# Mutating a minibinder against a Pseudonocardiales helix-turn-helix protein

The target was a helix-turn-helix domain-containing protein from Pseudonocardiales.

Target sequence: MVTQTWGSAECAAAWGVKPATWLGYVSRGQAPAPLPEPDAQGRKRWDADEVRDYPRPGAGRSRAGAGAEADALLGQMREVAERLEELRGRQQELLTTGKQQGLETSAMAKALGISRQTAYAWLKE

Starting binder sequence: SAARTIRRFSALAREFDSDLVDLMEIDPSRFSRAELRRRIRRLTRKLRELERRLAESPALRLRADEVAEARQIFSEQAAKLGFQ

The predicted pose of the binder on its target:
Amino acid sequence: MVTQTWGSAECAAAWGVKPATWLGYVSRGQAPAPLPEPDAQGRKRWDADEVRDYPRPGAGRSRAGAGAEADALLGQMREVAERLEELRGRQQELLTTGKQQGLETSAMAKALGISRQTAYAWLKE
Amino acid sequence: SAARTIRRFSALAREFDSDLVDLMEIDPSRFSRAELRRRIRRLTRKLRELERRLAESPALRLRADEVAEARQIFSEQAAKLGFQ
Repeated sequence: MVTQTWGSAECAAAWGVKPATWLGYVSRGQAPAPLPEPDAQGRKRWDADEVRDYPRPGAGRSRAGAGAEADALLGQMREVAERLEELRGRQQELLTTGKQQGLETSAMAKALGISRQTAYAWLKE
Repeated sequence: SAARTIRRFSALAREFDSDLVDLMEIDPSRFSRAELRRRIRRLTRKLRELERRLAESPALRLRADEVAEARQIFSEQAAKLGFQ
């Protein structure tokens, strides 16, 4: 029987966590043990079916295919949050540049879609 | 710039995560105590830098929980290897 095997990155992806978080679960006995044979570089391998089927904490919300969809959605949420912080940083950069060029703070706040109060607070940071 | 700050933080965080995974996957019997100590010192320096950047930049506030988790995982692994 052909057995699909995964490294720590694939196992982590299946559970929607970072590889170090996955390895932490393994270390605490909260995930499947690695297969006895490592890969050619000595890295740990896991049976993919065992990882998919393992009853993990909170598994009631992450059964089978639903777990994969939930993990993908959480990944999308994380990406959106990171993008929002980048855009907030760009707003602050533009505000600073505009201040240096002599633009009125109220005009900049209106253009950026923020309150004058927020614009003044950011300029003090 | 805030965008640059976020990109540089993310790059350092990826380096830390990669080093941490490497530490967690090695067979400690194949490495000297001095080599393990060097790896742990490198991770400690990177973690301190990540924490310093979090404290200094409001743009990174959403990253605080991931750094706290990384610190906990690293601390557990270091203790498992016999380091304090």

All structures and effects on binding described here were predicted by a computer model, and none was measured.

## Round 1: L62A/E66D

L62A/E66D, in the binder's third helix, had a neutral influence on predicted binding. Position 62 made no lasting contact as either leucine or alanine. Binder E66 had formed a salt bridge with target K18, which the shorter aspartate only grazed, while binder R7 gained contact with target E93. The starting sequence remained the best design so far.

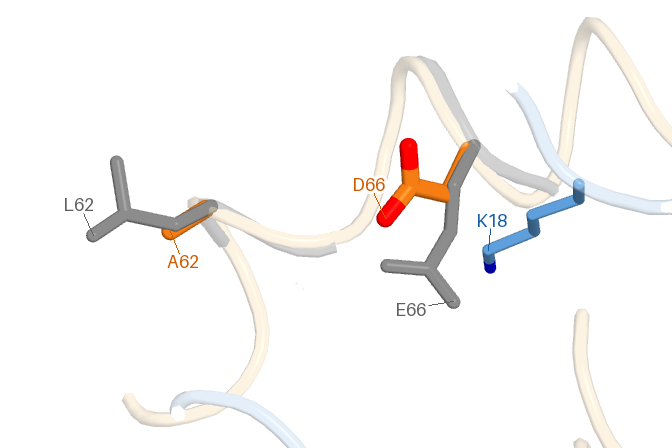
L62A/E66D near target K18, with old side chains in gray, new ones in orange and target residues in blue. Here and below, any dashes link polar atoms that lie close in one sampled model; the text counts only contacts that most of the models share.

## Round 2: S1D/V21I

With S1D/V21I, the binder was predicted to rank below the best design so far. The terminal position 1 had no stable contact before or after. In the first helix, isoleucine kept valine's packing against target P19, A20 and L23, but binder M24 lost contact with A20, while binder E66 gained packing against target K18. The extra carbon may have disturbed a snug fit, although this round could not separate the two mutations. Neither was kept.

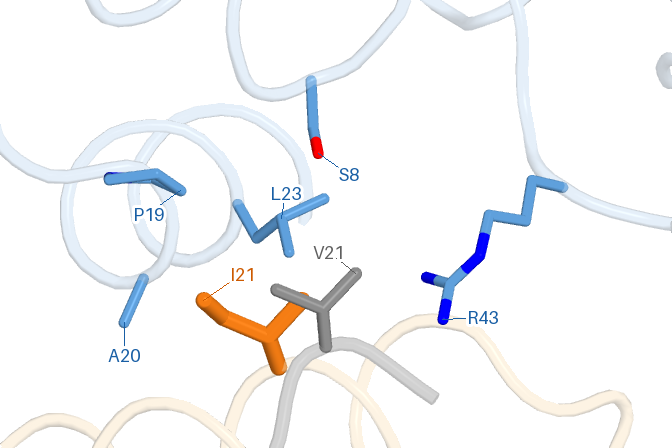
V21I among target S8, P19, A20, L23 and R43.

## Round 3: A2Y

A2Y left predicted binding essentially unchanged and was set aside. Neither alanine nor tyrosine engaged the target from the start of the first helix, which probably explains why so large a ring was tolerated. Elsewhere, binder E25 gained packing against target R43, and binder I73 came away from target A20.

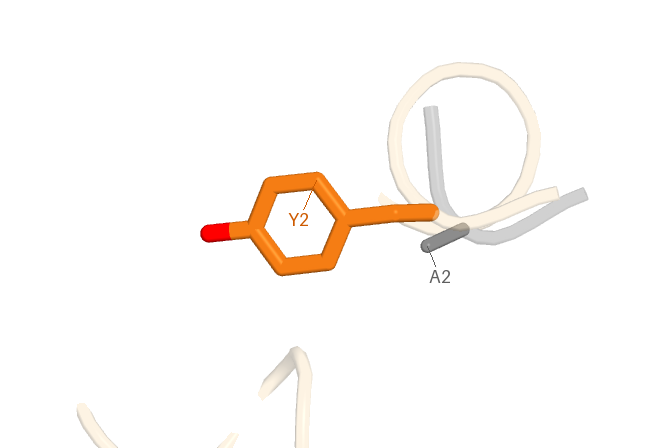
A2Y, with no target residue near enough to be drawn.

## Round 4: L62A/E69D

Per the model, L62A/E69D probably left recognition of the target intact. Position 62 again stayed out of the interface. Further along the third helix, binder E69 had hydrogen-bonded to target T21, and aspartate, one carbon shorter, lost that bond. The bond therefore appeared dispensable, but the pair offered no gain and was dropped.

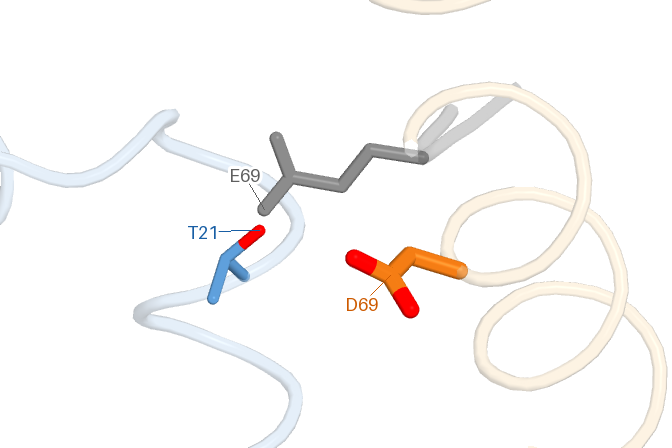
E69D beside target T21.

## Round 5: E66D

E66D alone was a probable wash for predicted binding and was not kept. This time the aspartate preserved the salt bridge with target K18. Since the outcome had been similar in round 1, where the bridge faded, this charge pair seemed to contribute little.

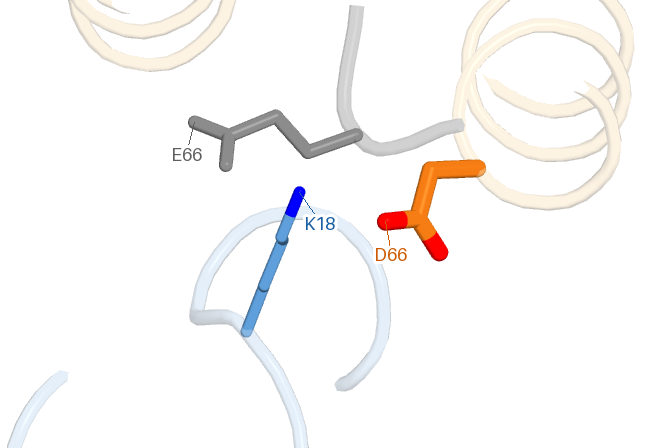
E66D beside target K18.

## Round 6: L20Y

L20Y, within the binding region of the first helix, strongly disfavored binding in the model and was discarded. Binder L20 had rested against target A20, and with tyrosine there the binder could no longer be placed reliably. A rigid ring with a polar hydroxyl plausibly fitted poorly where leucine had met a small, nonpolar methyl group.

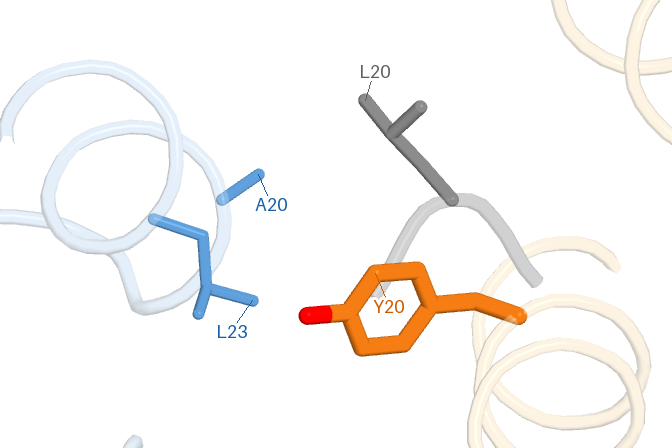
L20Y overlaid on the earlier pose, near target A20 and L23.

## Round 7: L20F

With L20F, the binder likely ranked below the best design so far, so leucine stayed. Phenylalanine still touched target A20, but binder M24 and I73 both lost their contacts with that alanine. Binder E25 traded packing against target L23 for S8 and gained a backbone hydrogen bond to target K44, and binder K80 bonded to the backbone of target S27. The ring seemed to force a rearrangement that these new contacts did not repay.

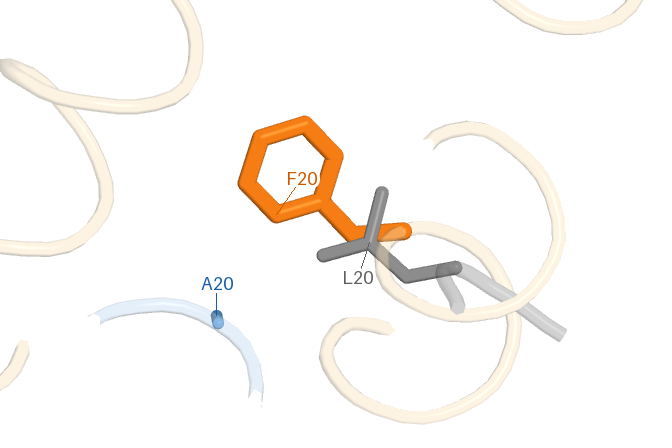
L20F beside target A20.

## Round 8: P58H/A59H

P58H/A59H greatly weakened predicted binding and was rejected. Neither original residue, both in the third helix, had held a contact with the target, yet the variant had no dependable binding position. The contacts did not explain this. Replacing a rigid proline and a small alanine with two histidines may have altered the binder's own structure.

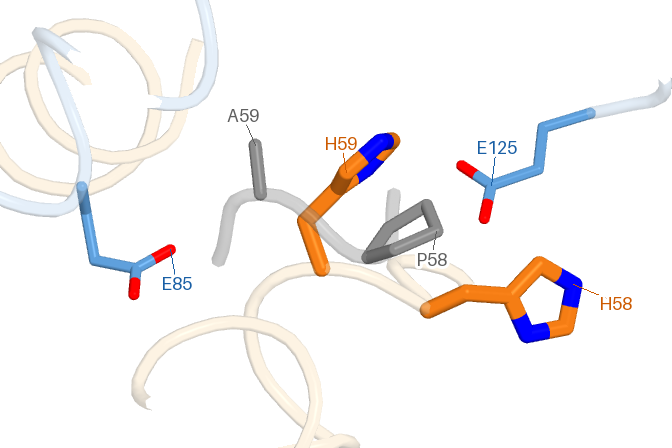
P58H/A59H overlaid on the earlier pose, with target E85 and E125.

## Round 9: V21Y

Per the model, V21Y probably impaired recognition of the target severely. Binder V21 had nestled against target P19, A20 and L23, a nonpolar patch well suited to a compact hydrophobic side chain. With tyrosine, no convincing complex emerged, presumably because the ring had too little room. Valine was retained.

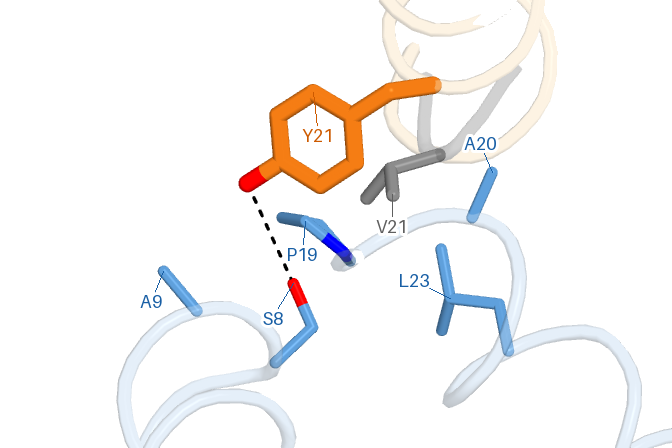
V21Y with target S8, A9, P19, A20 and L23.

## Round 10: L20V/R61H

L20V/R61H was predicted to be a large impairment and was not carried forward. Binder L20 had contacted target A20, whereas R61, in the third helix, had no regular partner on the target. The variant's placement was uncertain. Valine may have been too short to stand in for leucine, much as the rings had seemed too bulky, but an effect of R61H could not be excluded.

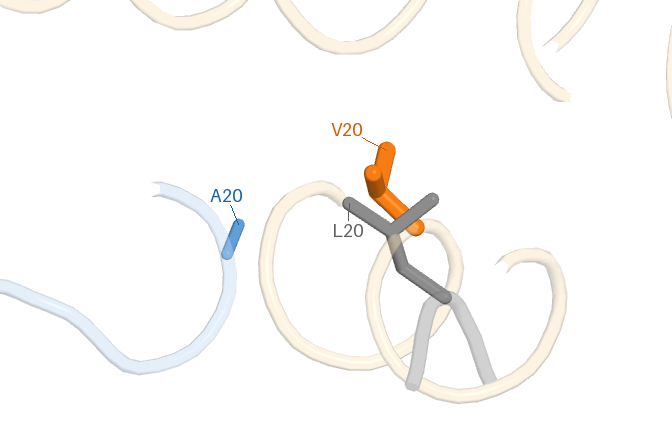
L20V beside target A20.

## Round 11: V21I/R61L

V21I/R61L disfavored binding in the prediction and was dropped. Position 61 stayed clear of the target, and isoleucine again met target P19, A20 and L23. The binder shifted, however, with M24 losing target A20 and I73 losing both target A20 and T21. V21I had now fared worse with two different companions, making it the likelier cause, although it was never tested alone.

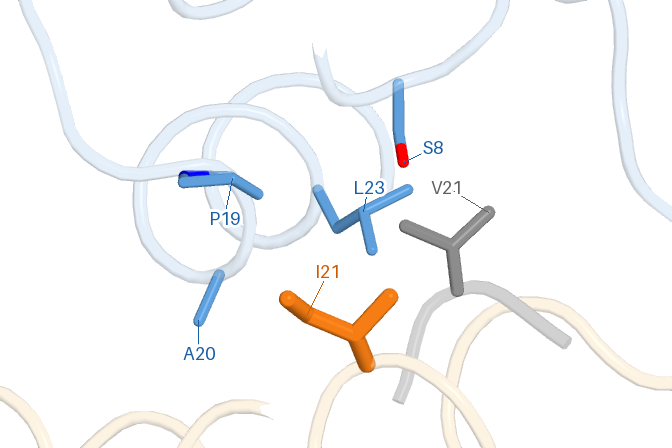
V21I with target S8, P19, A20 and L23.

## Round 12: E25L/E66S

With E25L/E66S, the binder likely ranked alongside the best design so far, which stayed in place. In the first helix, leucine kept E25's packing against target L23 but could not make its hydrogen bond to target S8. Serine at 66 exchanged the salt bridge with target K18 for a hydrogen bond to target E82. Binder R7 and R63 gained contacts with target E93 and E82, respectively, while binder V21 lost target L23. Neither replaced glutamate appeared essential.

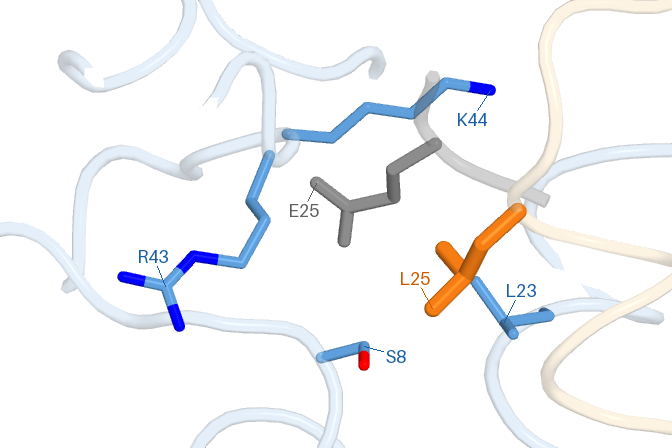
E25L among target S8, L23, R43 and K44.

## Round 13: L20W

L20W sharply weakened modelled binding and was discarded. Once tryptophan replaced the leucine facing target A20, the model found no trustworthy arrangement of the two proteins. All three aromatic replacements had now fared worse, suggesting that this site depended on shape as well as hydrophobicity.

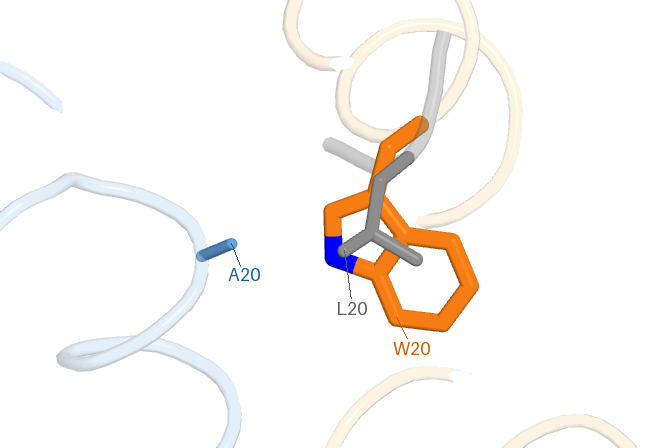
L20W overlaid on the earlier pose, beside target A20.

## Round 14: E25M/Q77Y

Per the model, E25M/Q77Y probably enhanced recognition of the target by a wide margin, and the variant became the best design so far. Binder E25 had reached only target S8 and L23. Methionine packed against both, as well as target R43, K44 and W46, and its backbone hydrogen-bonded to that of K44. A flexible, uncharged chain plausibly suited this site, since it can settle against leucine, tryptophan and the hydrocarbon stems of arginine and lysine.

In the third helix, Q77 had made no lasting contact, and tyrosine only brushed target S27 and K44. The binder shifted, its K80 bonded to the backbone of target S27, and its M24 and I73 left target A20. Those same losses had accompanied earlier setbacks, so they were probably not decisive in themselves. The contacts pointed toward methionine, but neither mutation was tested alone, and the gain belonged to the pair.

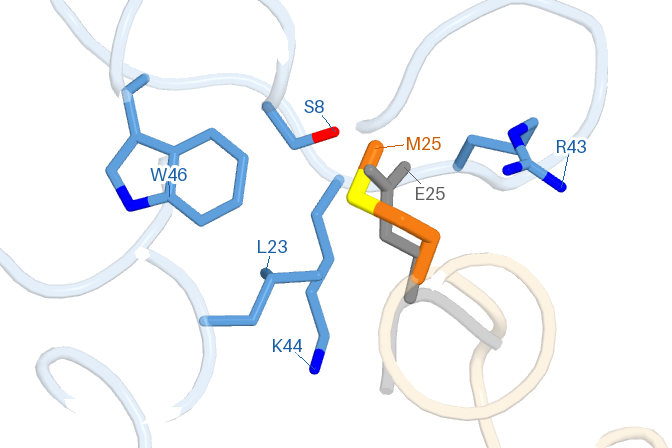
E25M among target S8, L23, R43, K44 and W46.

## Round 15: R14K/E66P

R14K/E66P was a probable wash in the model and was not kept. Binder R14, in the first helix, had only skimmed target E86, and lysine made no stable contact. Proline at 66 gave up the bridge to target K18 and lay against target R78. As the binder moved, its L62 met target E85, its R63 formed a salt bridge with target E82, and its E69 lost packing against target T21. The new contacts may have offset the losses, even though proline often disrupts helices.

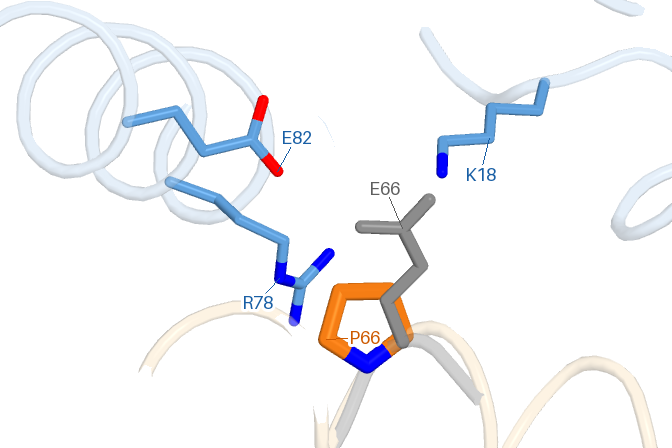
E66P with target K18, R78 and E82.

## Round 16: M25K

M25K, within the binding region, was predicted to strongly disfavor binding, so methionine stayed. Its broad contact with target S8, L23, R43, K44 and W46 gave way to a complex the model could not resolve with confidence. Lysine is also long and flexible, but its positive charge would sit near target R43 and K44. Repulsion there could explain why lysine was so costly where glutamate had been accommodated.

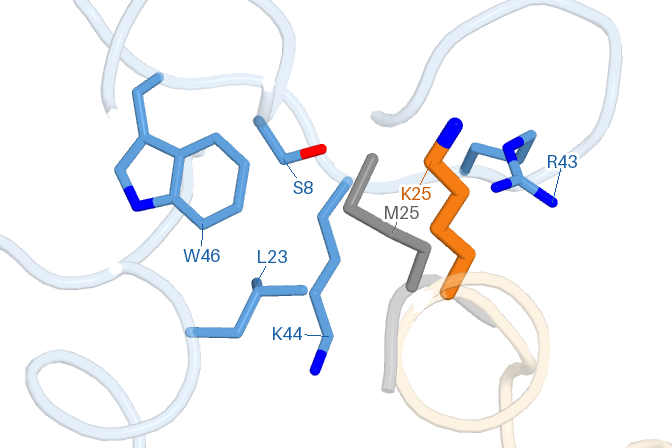
M25K overlaid on the earlier pose, among target S8, L23, R43, K44 and W46.

## Round 17: V21M

V21M greatly weakened computed binding and was rejected. Valine had fitted against target P19, A20 and L23, whereas the methionine variant found no reliable seat on the target. Like isoleucine and tyrosine, methionine is larger than valine, which again suggested a tight space that even a flexible chain could not adapt to.

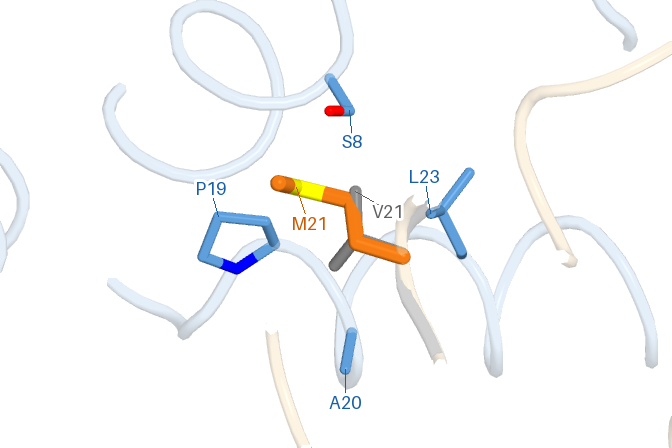
V21M overlaid on the earlier pose, with target S8, P19, A20 and L23.

## Round 18: R4K/D17E

Per the model, R4K/D17E, both in the first helix, probably left recognition intact. Position 4 stayed out of contact. Binder D17 had only lightly touched target K18 in the best design so far, while the longer glutamate packed against target K18 and A20 and hydrogen-bonded to the A20 backbone. These extra contacts brought no clear benefit, and the pair was set aside.

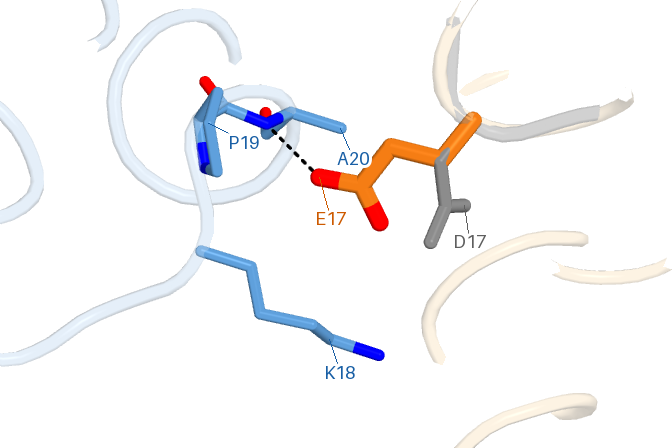
D17E near target K18, P19 and A20.

## Round 19: I26V

I26V was a probable improvement in predicted binding and was kept. In the loop after the first helix, isoleucine had grazed target G42 and K44, and valine grazed G42 and R43. Further away, binder R7 gained packing against target G89. The smaller side chain may have let the loop settle more comfortably, but such faint contacts did not clearly explain the gain.

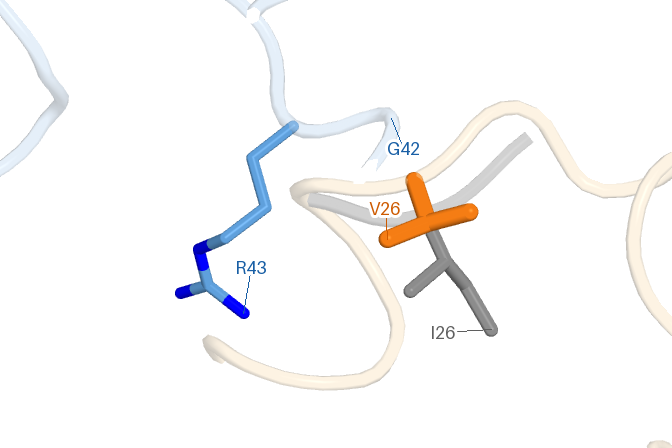
I26V near target G42 and R43.

## The final design and what the target wants

The best design overall carried E25M/I26V/Q77Y and was predicted to bind far better than the starting binder.

Final binder sequence: SAARTIRRFSALAREFDSDLVDLMMVDPSRFSRAELRRRIRRLTRKLRELERRLAESPALRLRADEVAEARQIFSEYAAKLGFQ

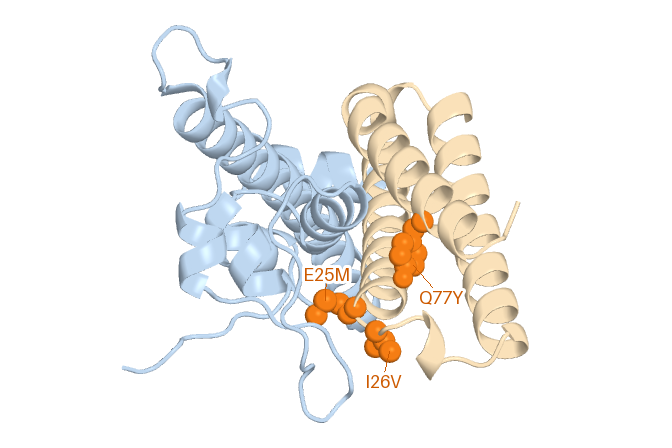
The whole final complex, with the target in pale blue, the binder in pale orange and the E25M/I26V/Q77Y side chains as orange spheres.

The predictions favored a closely fitted nonpolar core on the binder's first helix. Among the residues tried, that meant leucine at 20, although it was not among the final design's main contacts, and a compact valine at 21 against target P19, A20 and L23. It also meant methionine at 25, introduced together with Y77, spanning target S8, L23, R43, K44 and W46. Binder M24 added contacts with target L23 and K44, and valine was preferred to isoleucine in the adjoining loop at 26.

Around this core, the final model showed salt bridges from binder R7, R14 and R63 to target E93, E86 and E82, respectively. Binder D17 and E66 paired with target K18, D22 with target R43, and E76 with target R28. The polar positions that were varied (14, 17, 66 and 69) seemed tolerant, and the others went untested.

The predictions argued against aromatic rings at binder position 20, side chains larger than valine at 21 and lysine at 25, as well as the pairs L20V/R61H and P58H/A59H. Above all, they favored uncharged side chains sized to fit the surface around target A20, L23 and W46.